# Minibinder design against a Nannocystis GyrI-like small molecule binding domain-containing protein

Target sequence: MSEQLSAYEQQRVAYAQAHLAALAFIDRHLFEPLDLERVARAAGYSPWEFSRRFARMQGESVMAYVRGRRLETAAARLVADPQARLIELALECGFTSQAAFTRAFTRAFGEAPGRLRRSVDGASMLRRRRAAPGTRAPVLAERIEQLPELALVGLSGRFSPANYVEFAALWERQVALRQAAGRSRRDESFGVFSHREPGGAFEFVAASRAWADVAPAPLERVTLPAGRYLVFRHHMHEGSMLPQMNAAQESIGRARHRVGATWDFEHYPANFGEVRWIDHYLPLEADMRRVARPAPGRRAGDAPHREWTR

Starting binder: MKDEELEELFDEMFKLLDTPSKNEEERKKKKKEFKEIIKLILEVVSSTYNFLSIVFFSFFFFFYAINN

Predicted starting complex, target first:
């Protein structure tokens, strides 16, 4: 480990990369003719070996996954565009008839496509179905919490896929600064995300609770608004990280879109490591969900967003 | 995803982060190992880049920082 991964570990990483590549390939080609052989070839494996690995990792066969993804996309289109024609959606999803499509859709979502389209609350119907056990990756339970205003002190930076390793440096600096001020490195902590861009760039604040009215330089004060938050708890245990990651990705990502939140935060409890859960918070109220953008061209370590509470 | 391969990397990361360093030499070695393992994890995930996935990994950086 100190020098390089073993051959066994390297093979395990390669299988994981192949699985992720297959999912991306399926999404890019979702409405083209797809079969097991084509997906396996894109992942770089024989169809037989790939089929077995995919089913183990995903919990369903490749073609069942493809069908489910097509049905989900069709459902989203029906909610977004009531004028969409059911027969056209059925053909795009690879069904030979609207009747076959309707049966599969009803089995997947619990409601017929016509009823979903007429529903004032179609998005809620889609959410209920995706929460059903055994149909897709598990989802995290969501709850609503009322929070007081949170006064934090932290360091900010701008991150993208090109510099994610620098997250460690930002946290190391914040932890060192709080320790120098007499605070414990084991105190509860907060990671605040904002200003996400399509290319994967975002702003981040590594923070802890404020211990004084004025933040000692270079720490900066950040205030998160009082109000209602949608909250997801996920647990970080050996041997179960991947299911939690998948559940968090599905639950929190869709919820952020659903509620229109442009910022969110993670709460790390005191003594994290001994206690291994993290709460993720999305602001629910309209006056909480917007932040002003910082000046363009700022880099990691620049002044924090002064508009978090607005 | 229930990929046993990623779970093994995660387990190795947890073992690395839970093990106290006895001296400065071990702390430097732990830092090097952390960077190598996190790089491998990120390479596996980044091919299908998802903002949430990258954000989800932020706790490894935090966990490293509070235990280093």
């Amino acid at each position: 480990m100190s020098e390089q991964l073993s051959a066994y570990e390297q093979q395990r990483v390669a299988y994981a990369q192949a699985h992720l590549a297959a999912l991306a390939f399926i999404d890019r080609h979702l409405f083209e003719p797809l079969d097991l052989e084509r997906v396996a070839r894109a992942a770089g494996y024989s169809p037989w070996e790939f089929s077995r690995r995919f089913a183990r990792m995903q919990g369903e066969s490749v073609m069942a996954y493809v069908r489910g993804r097509r049905l989900e996309t069709a459902a989203a289109r029906l909610v977004a565009d009531p004028q969409a024609r059911l027969i056209e959606l059925a053909l795009e999803c690879g069904f030979t008839s609207q009747a076959a499509f309707t049966r599969a859709f009803t089995r997947a979502f619990g409601e017929a496509p016509g009823r979903l389209r007429r529903s004032v609350d179609g998005a809620s119907m889609l959410r209920r179905r995706r929460a059903a056990p055994g149909t897709r990756a598990p989802v995290l339970a969501e709850r609503i919490e009322q929070l007081p205003e949170l006064a934090l002190v932290g360091l900010s930076g701008r991150f993208s896929p090109a510099n994610y390793v620098e997250f460690a440096a930002l946290w190391e600096r914040q932890v060192a600064l709080r320790q120098a001020a007499g605070r414990s490195r084991r105190d509860e902590s907060f990671g605040v995300f904002s200003h996400r861009e399509p290319g994967g760039a975002f702003e981040f604040v590594a923070a802890s609770r404020a211990w004084a009215d004025v933040a000692p330089a270079p720490l900066e004060r950040v205030t998160l608004p009082a109000g209602r938050y949608l909250v997801f708890r996920h647990h970080m245990h050996e041997g179960s990280m991947l299911p939690q990651m998948n559940a968090a990705q599905e639950s929190i990502g869709r919820a952020r879109h659903r509620v229109g939140a442009t910022w969110d935060f993670e709460h790390y409890p005191a003594n994290f490591g001994e206690v291994r859960w993290i709460d993720h918070y999305l602001p629910l109220e309209a006056d909480m969900r917007r932040v002003a953008r910082p000046a363009p061209g700022r880099r990691a370590g620049d002044a924090p967003h002064r508009e978090w509470t607005r | 995803m229930k990929d046993e391969e990623l779970e093994e990397l995660f387990d190795e990361m947890f073992k690395l982060l839970d093990t106290p360093s006895k001296n400065e030499e071990e702390r430097k070695k732990k830092k090097k190992e952390f960077k190598e393992i996190i790089k491998l994890i990120l390479e596996v995930v980044s091919s299908t880049y998802n903002f949430l996935s990258i954000v989800f990994f932020s706790f490894f950086f935090f966990f490293y920082a509070i235990n280093n």

All structures and outcomes here were computed, and none was tested experimentally.

## 1. F56Y and N67D

In the binder's third helix, F56 lay against target M236, M241, Q244, M245 and A248, while N67 hydrogen-bonded to target R186. Predicted affinity was about the same, so the starting binder remained the working design. Y56 hydrogen-bonded to the M245 backbone but left Q244 and A248, and D67 formed a salt bridge with R186. Gains and losses may have cancelled.

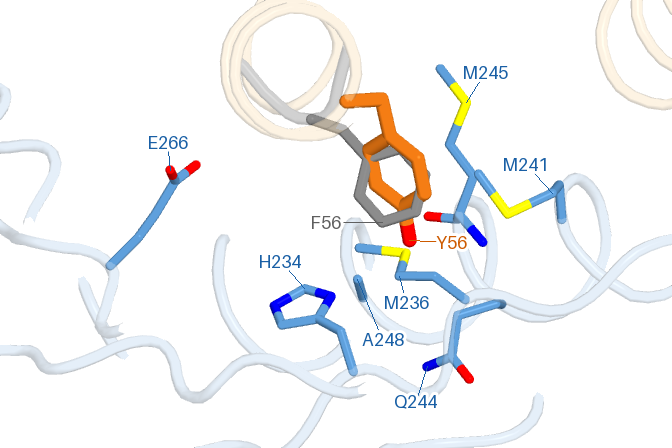
F56Y near target M236, M241 and M245, with the old side chain gray, the new one orange and target residues blue. These views use one predicted model apiece and draw its polar contacts as dashes; a bond that most other predictions lack is treated as absent in the text.

## 2. D3Y and F61L

Binder D3, in the first helix, touched target L242, and F61, in the third, covered target Y164, V165, F167 and A168. The swaps left predicted affinity essentially unchanged and were dropped. The binder shifted, Y3 found no steady partner, and L61 kept only F167 and A168, suggesting that the ring at 61 was dispensable.

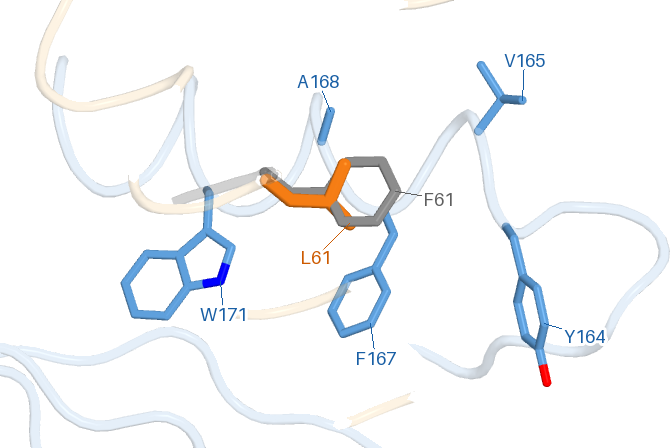
F61L beside target Y164, V165, F167 and A168.

## 3. E43S and N50H

Neither binder E43, in the second helix, nor N50, in the following loop, had a steady target contact. With predicted affinity about level, the working design stood. The binder moved, but S43 stayed off the target and H50 only grazed target Q249, probably too little to matter.

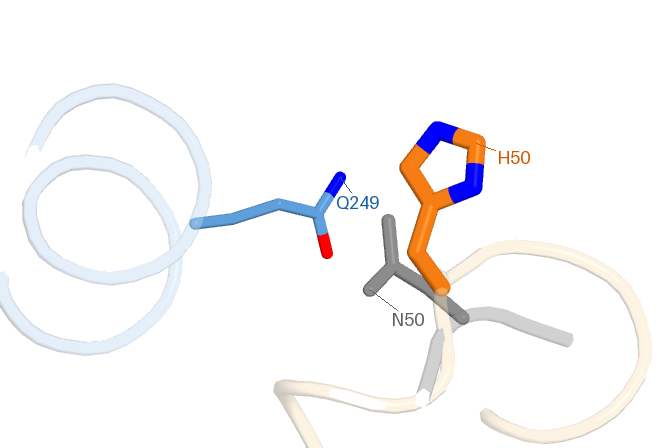
N50H near target Q249.

## 4. E5L and E7K

Binder E5 had no steady contact, whereas E7 touched target S240 and L242 and hydrogen-bonded to the M241 and L242 backbone. Again predicted affinity held steady, and neither swap was kept. In a shifted pose, L5 remained unengaged and K7 touched only L242, so those hydrogen bonds seemed inessential.

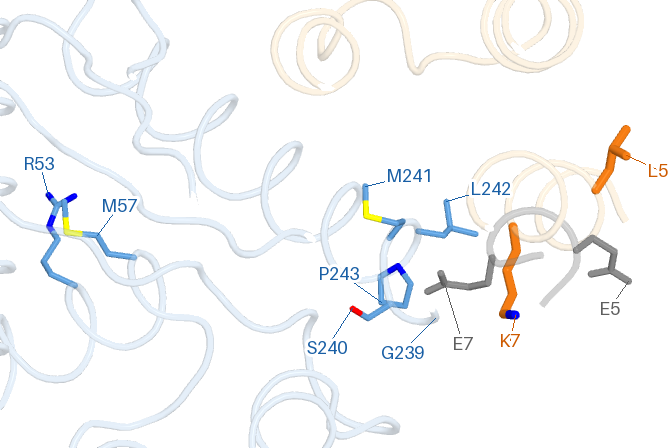
E7K and E5L, with target S240, M241 and L242.

## 5. I54R and F56W

Binder I54 rested on target Y164, and F56 on the methionine-rich patch around target M241. This variant showed no clear change in predicted affinity and was set aside. The binder repositioned, with R54 brushing target Q249 and W56 keeping only M245. A new contact between binder F51 and target P161 may have partly compensated.

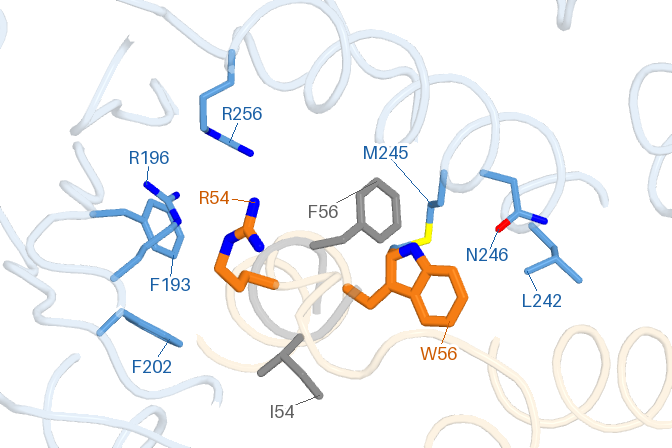
F56W and I54R, with target F193, R196 and M245.

## 6. L52I and F61A

In the third helix, binder L52 touched target Q249, while F61 spanned target Y164, V165, F167 and A168. Predicted affinity was higher, and this became the working design.

The binder settled differently, with I52 reaching target M245, A248, Q249 and I252, and A61 keeping F167 and A168. In the second helix, binder F34 and I38 met target A168 and V165, and binder K31 paired with target E172. Removing the ring plausibly made room for that helix, although the wider hydrophobic contact of I52 could equally explain the gain.

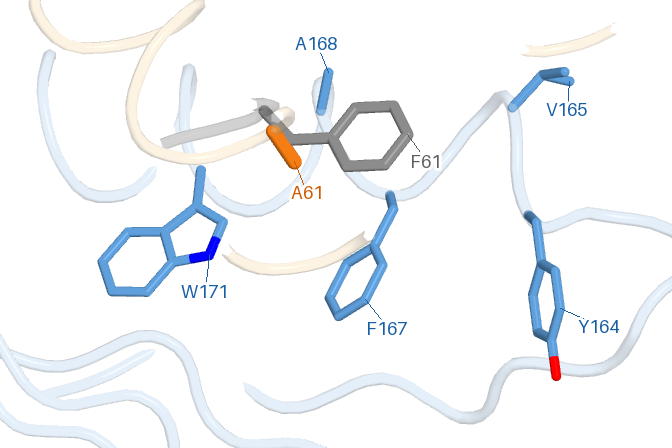
F61A beside target Y164, V165, F167 and A168.

## 7. E7Q, F51K, F56Y and F59M

Binder E7 now formed a salt bridge with target R127, and F51 lay among target R196, I252, R256, D264 and H280. Binder F56 and F59 shared target M236 and M241, with F56 also on Q244 and M245, and F59 on F272. Together the swaps gave higher predicted affinity, and all were carried forward.

Q7 hydrogen-bonded to the target G239 backbone. K51 sat by D264 and H280, though also near the like-charged R196. Y56 hydrogen-bonded to target H234 and Q244, while M59 touched M236 and I278 and made a backbone hydrogen bond to Y268. Polar bonds amid hydrophobic packing may have helped, but no swap was isolated, and F56Y had brought no gain in variant 1.

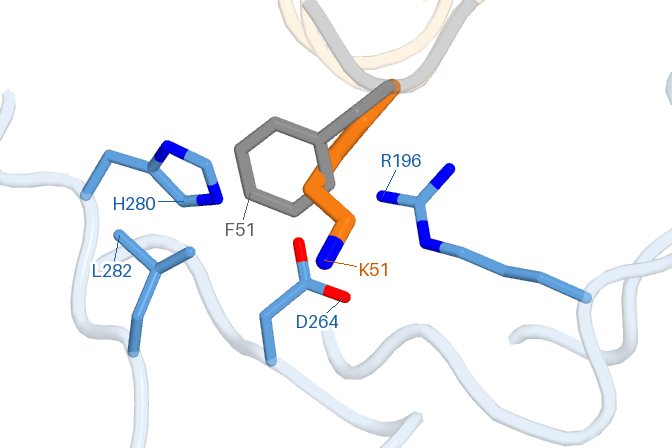
F51K near target R196, D264 and H280, with the old binder overlaid on the new pose.

## 8. K39E, K51F, Y56F and F57Y

Binder K39 touched target V165, K51 lay by target R196, D264 and H280, Y56 bonded to target H234 and Q244, and F57 rested on target Y164 and F167. Predicted affinity came out lower, so the working design was retained. E39 and Y57 kept their predecessors' partners, and F51 added target I252, G253 and R256. F56, lacking a hydroxyl, lost its hydrogen bonds, and binder S58 lost its side-chain bond to target Y268. These losses may have outweighed the extra packing.

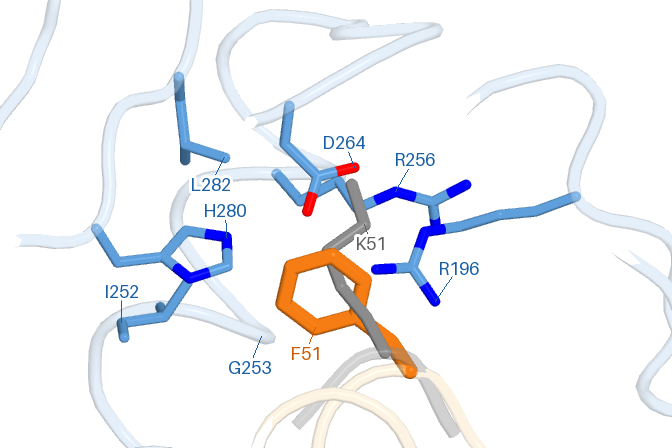
K51F among target R196, I252, R256, D264 and H280.

## 9. D3N, M59H, F62M and N67A

Binder D3 and N67 only skimmed target L242 and R185, respectively. Binder M59 contacted target M236, Y268 and I278, and F62 nestled among target W171, S189, Y268 and F272. Predicted affinity was much lower, and the variant was discarded.

N3 touched L242, A67 still skimmed R185, M62 kept the same neighbours, and H59 added a hydrogen bond to target E266. The contacts alone hardly explained the drop. Burying a polar histidine, or losing a ring among aromatic residues, could have been costly.

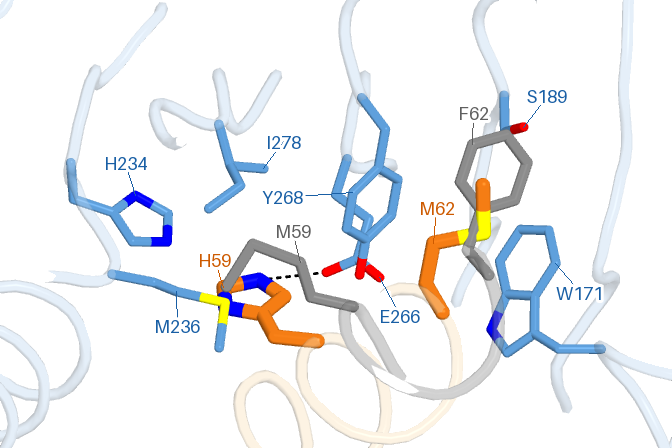
M59H and F62M, with target W171, M236, E266 and Y268.

## 10. S53E and F57W

Binder S53 made only glancing contact with target M245, and F57 lay against target Y164 and F167. The pair lowered predicted affinity and was not kept. E53 touched target I252 and formed a salt bridge with R256, while W57 found no new partners. Binder I52 lost target A248 and binder F60 lost target M236, so the larger side chains may have disturbed nearby packing.

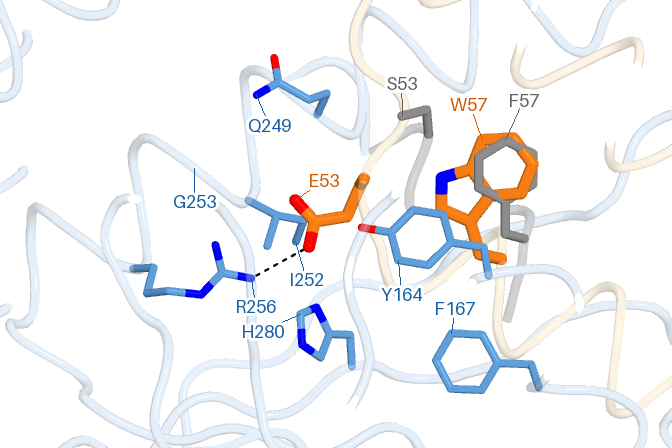
S53E and F57W near target Y164, F167 and R256, with the old binder overlaid on the new pose.

## 11. F62A and N67D

Binder F62 sat among target W171, S189, Y268 and F272, while N67 grazed target R185. A much lower predicted affinity left the working design in place. A62 retained only W171 and Y268, D67 paired with target R186, and binder L6 and Q7 lost target L242. Since N67D had been tolerated in variant 1, the missing ring was the likelier cause.

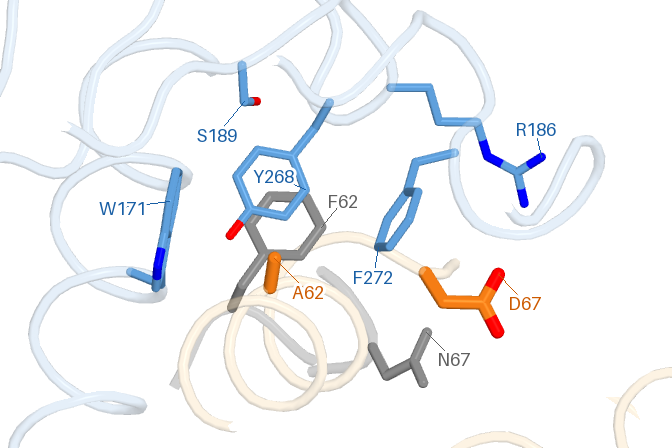
F62A and N67D, with target W171, R186, Y268 and F272.

## 12. K51Y, Y56I, F62L and N67D

Binder K51 neighboured target R196, D264 and H280, and Y56 bonded to target H234 and Q244. Binder F62 occupied the aromatic site, and N67 brushed target R185. Predicted affinity was lower, and the swaps were dropped. Y51 hydrogen-bonded to target Q249, D264 and H280, and D67 paired with R186. However, I56 lost its hydrogen bonds and L62 lost target F272, probably costing more than was gained.

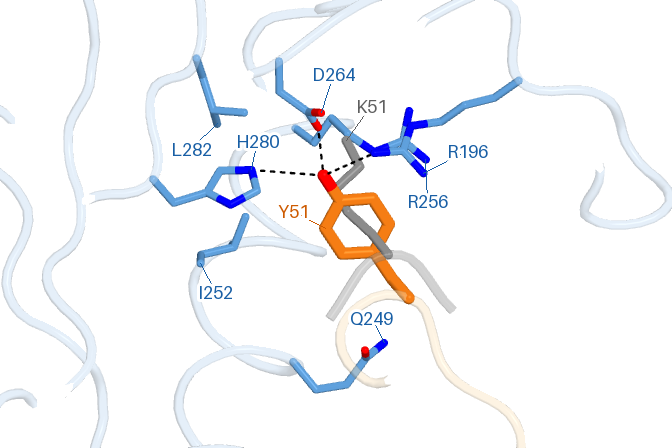
K51Y among target R196, Q249, D264 and H280.

## 13. Q7Y, S53P, F63I and I66A

Binder Q7 bonded to the target G239 backbone, and S53 skimmed target M245. Binder F63 touched target M236, F272 and R276, and I66 also leaned on F272. This variant had much lower predicted affinity and was abandoned.

The binder shifted, Y7 traded the hydrogen bond for contact with target L242 and P243, and P53 touched target Q249. I63 kept only F272, and A66 only a backbone bond to target R185. Thinner hydrophobic packing, or proline straining the helix, may have been responsible.

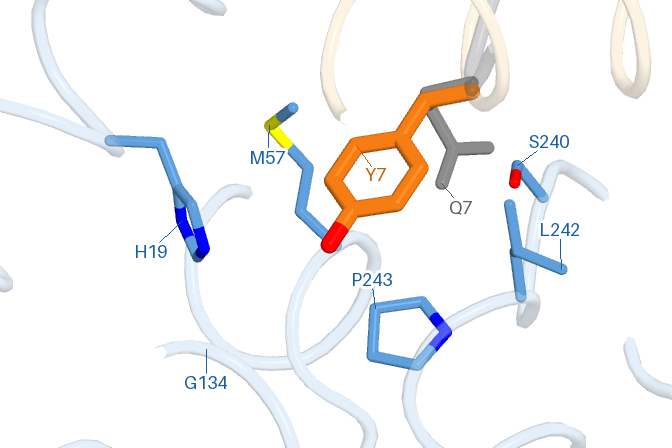
Q7Y near target L242 and P243, with the old binder overlaid on the new pose.

## 14. F14I and S46K

Binder F14, in the first helix, lay on target H237, E238 and M241, while S46, in the second, had no steady contact. Predicted affinity was higher, and both swaps were kept. I14 exchanged M241 for M236, and K46 stayed off the target. Binder D3 met target L242, and the hydrogen bond from binder Q7 moved to the L242 backbone. The smaller residue may have seated the first helix better, though an indirect contribution from K46 remained possible.

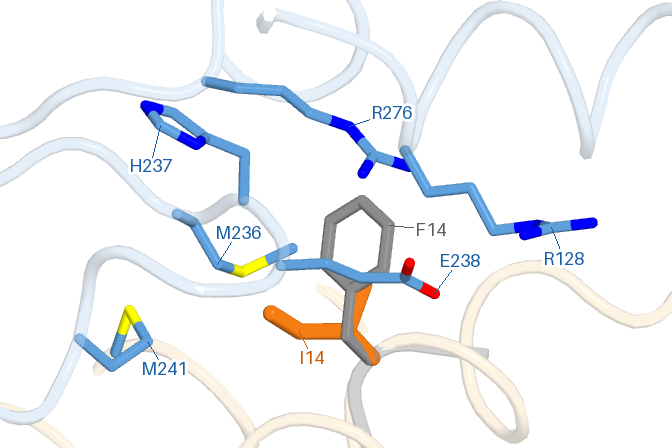
F14I beside target M236, H237, E238 and M241.

## Final design

Variant 14 was the best overall, with a confidently modelled interface and much higher predicted affinity than the start. It carried E7Q, F14I, S46K, F51K, L52I, F56Y, F59M and F61A.

Final binder: MKDEELQELFDEMIKLLDTPSKNEEERKKKKKEFKEIIKLILEVVKSTYNKISIVYFSMFAFFYAINN

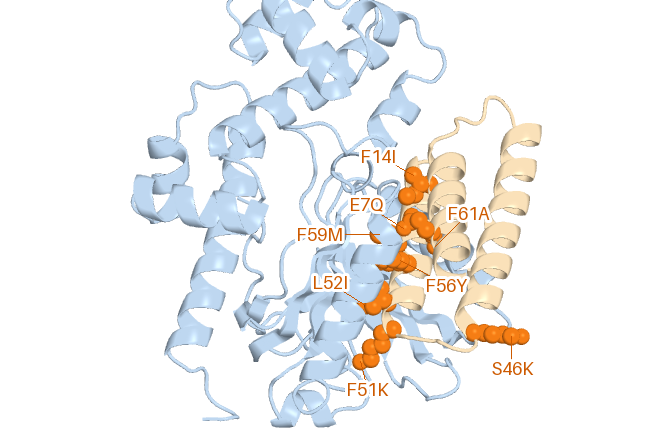
The final complex, with the target pale blue, the binder pale orange and changed side chains as orange spheres.

## What this target wants

The predictions favored a largely hydrophobic third helix, although swaps were always made in groups, leaving individual roles inferred. Binder I52, M59, F60 and F63 supplied nonpolar packing across target M236, M241, M245, I252 and F272, with Y56 adding hydrogen bonds. Binder F57 lay on target Y164 and F167, F62 filled the aromatic site at target W171, Y268 and F272, and the small, polar S58 bonded to target E266 and Y268.

The favored design also had alanine at binder position 61, where the second helix approached, and lysine at 51. Its first helix followed target M236 to L242, using hydrophobic F10 and I14 and polar Q7 and D11.

The predictions argued against variants that replaced binder F62 or Y56, enlarged F57, trimmed F63 and I66, put histidine at 59 or glutamate or proline at 53, or returned a ring to 51. Added salt bridges to target R186 or R256 never accompanied higher predicted affinity.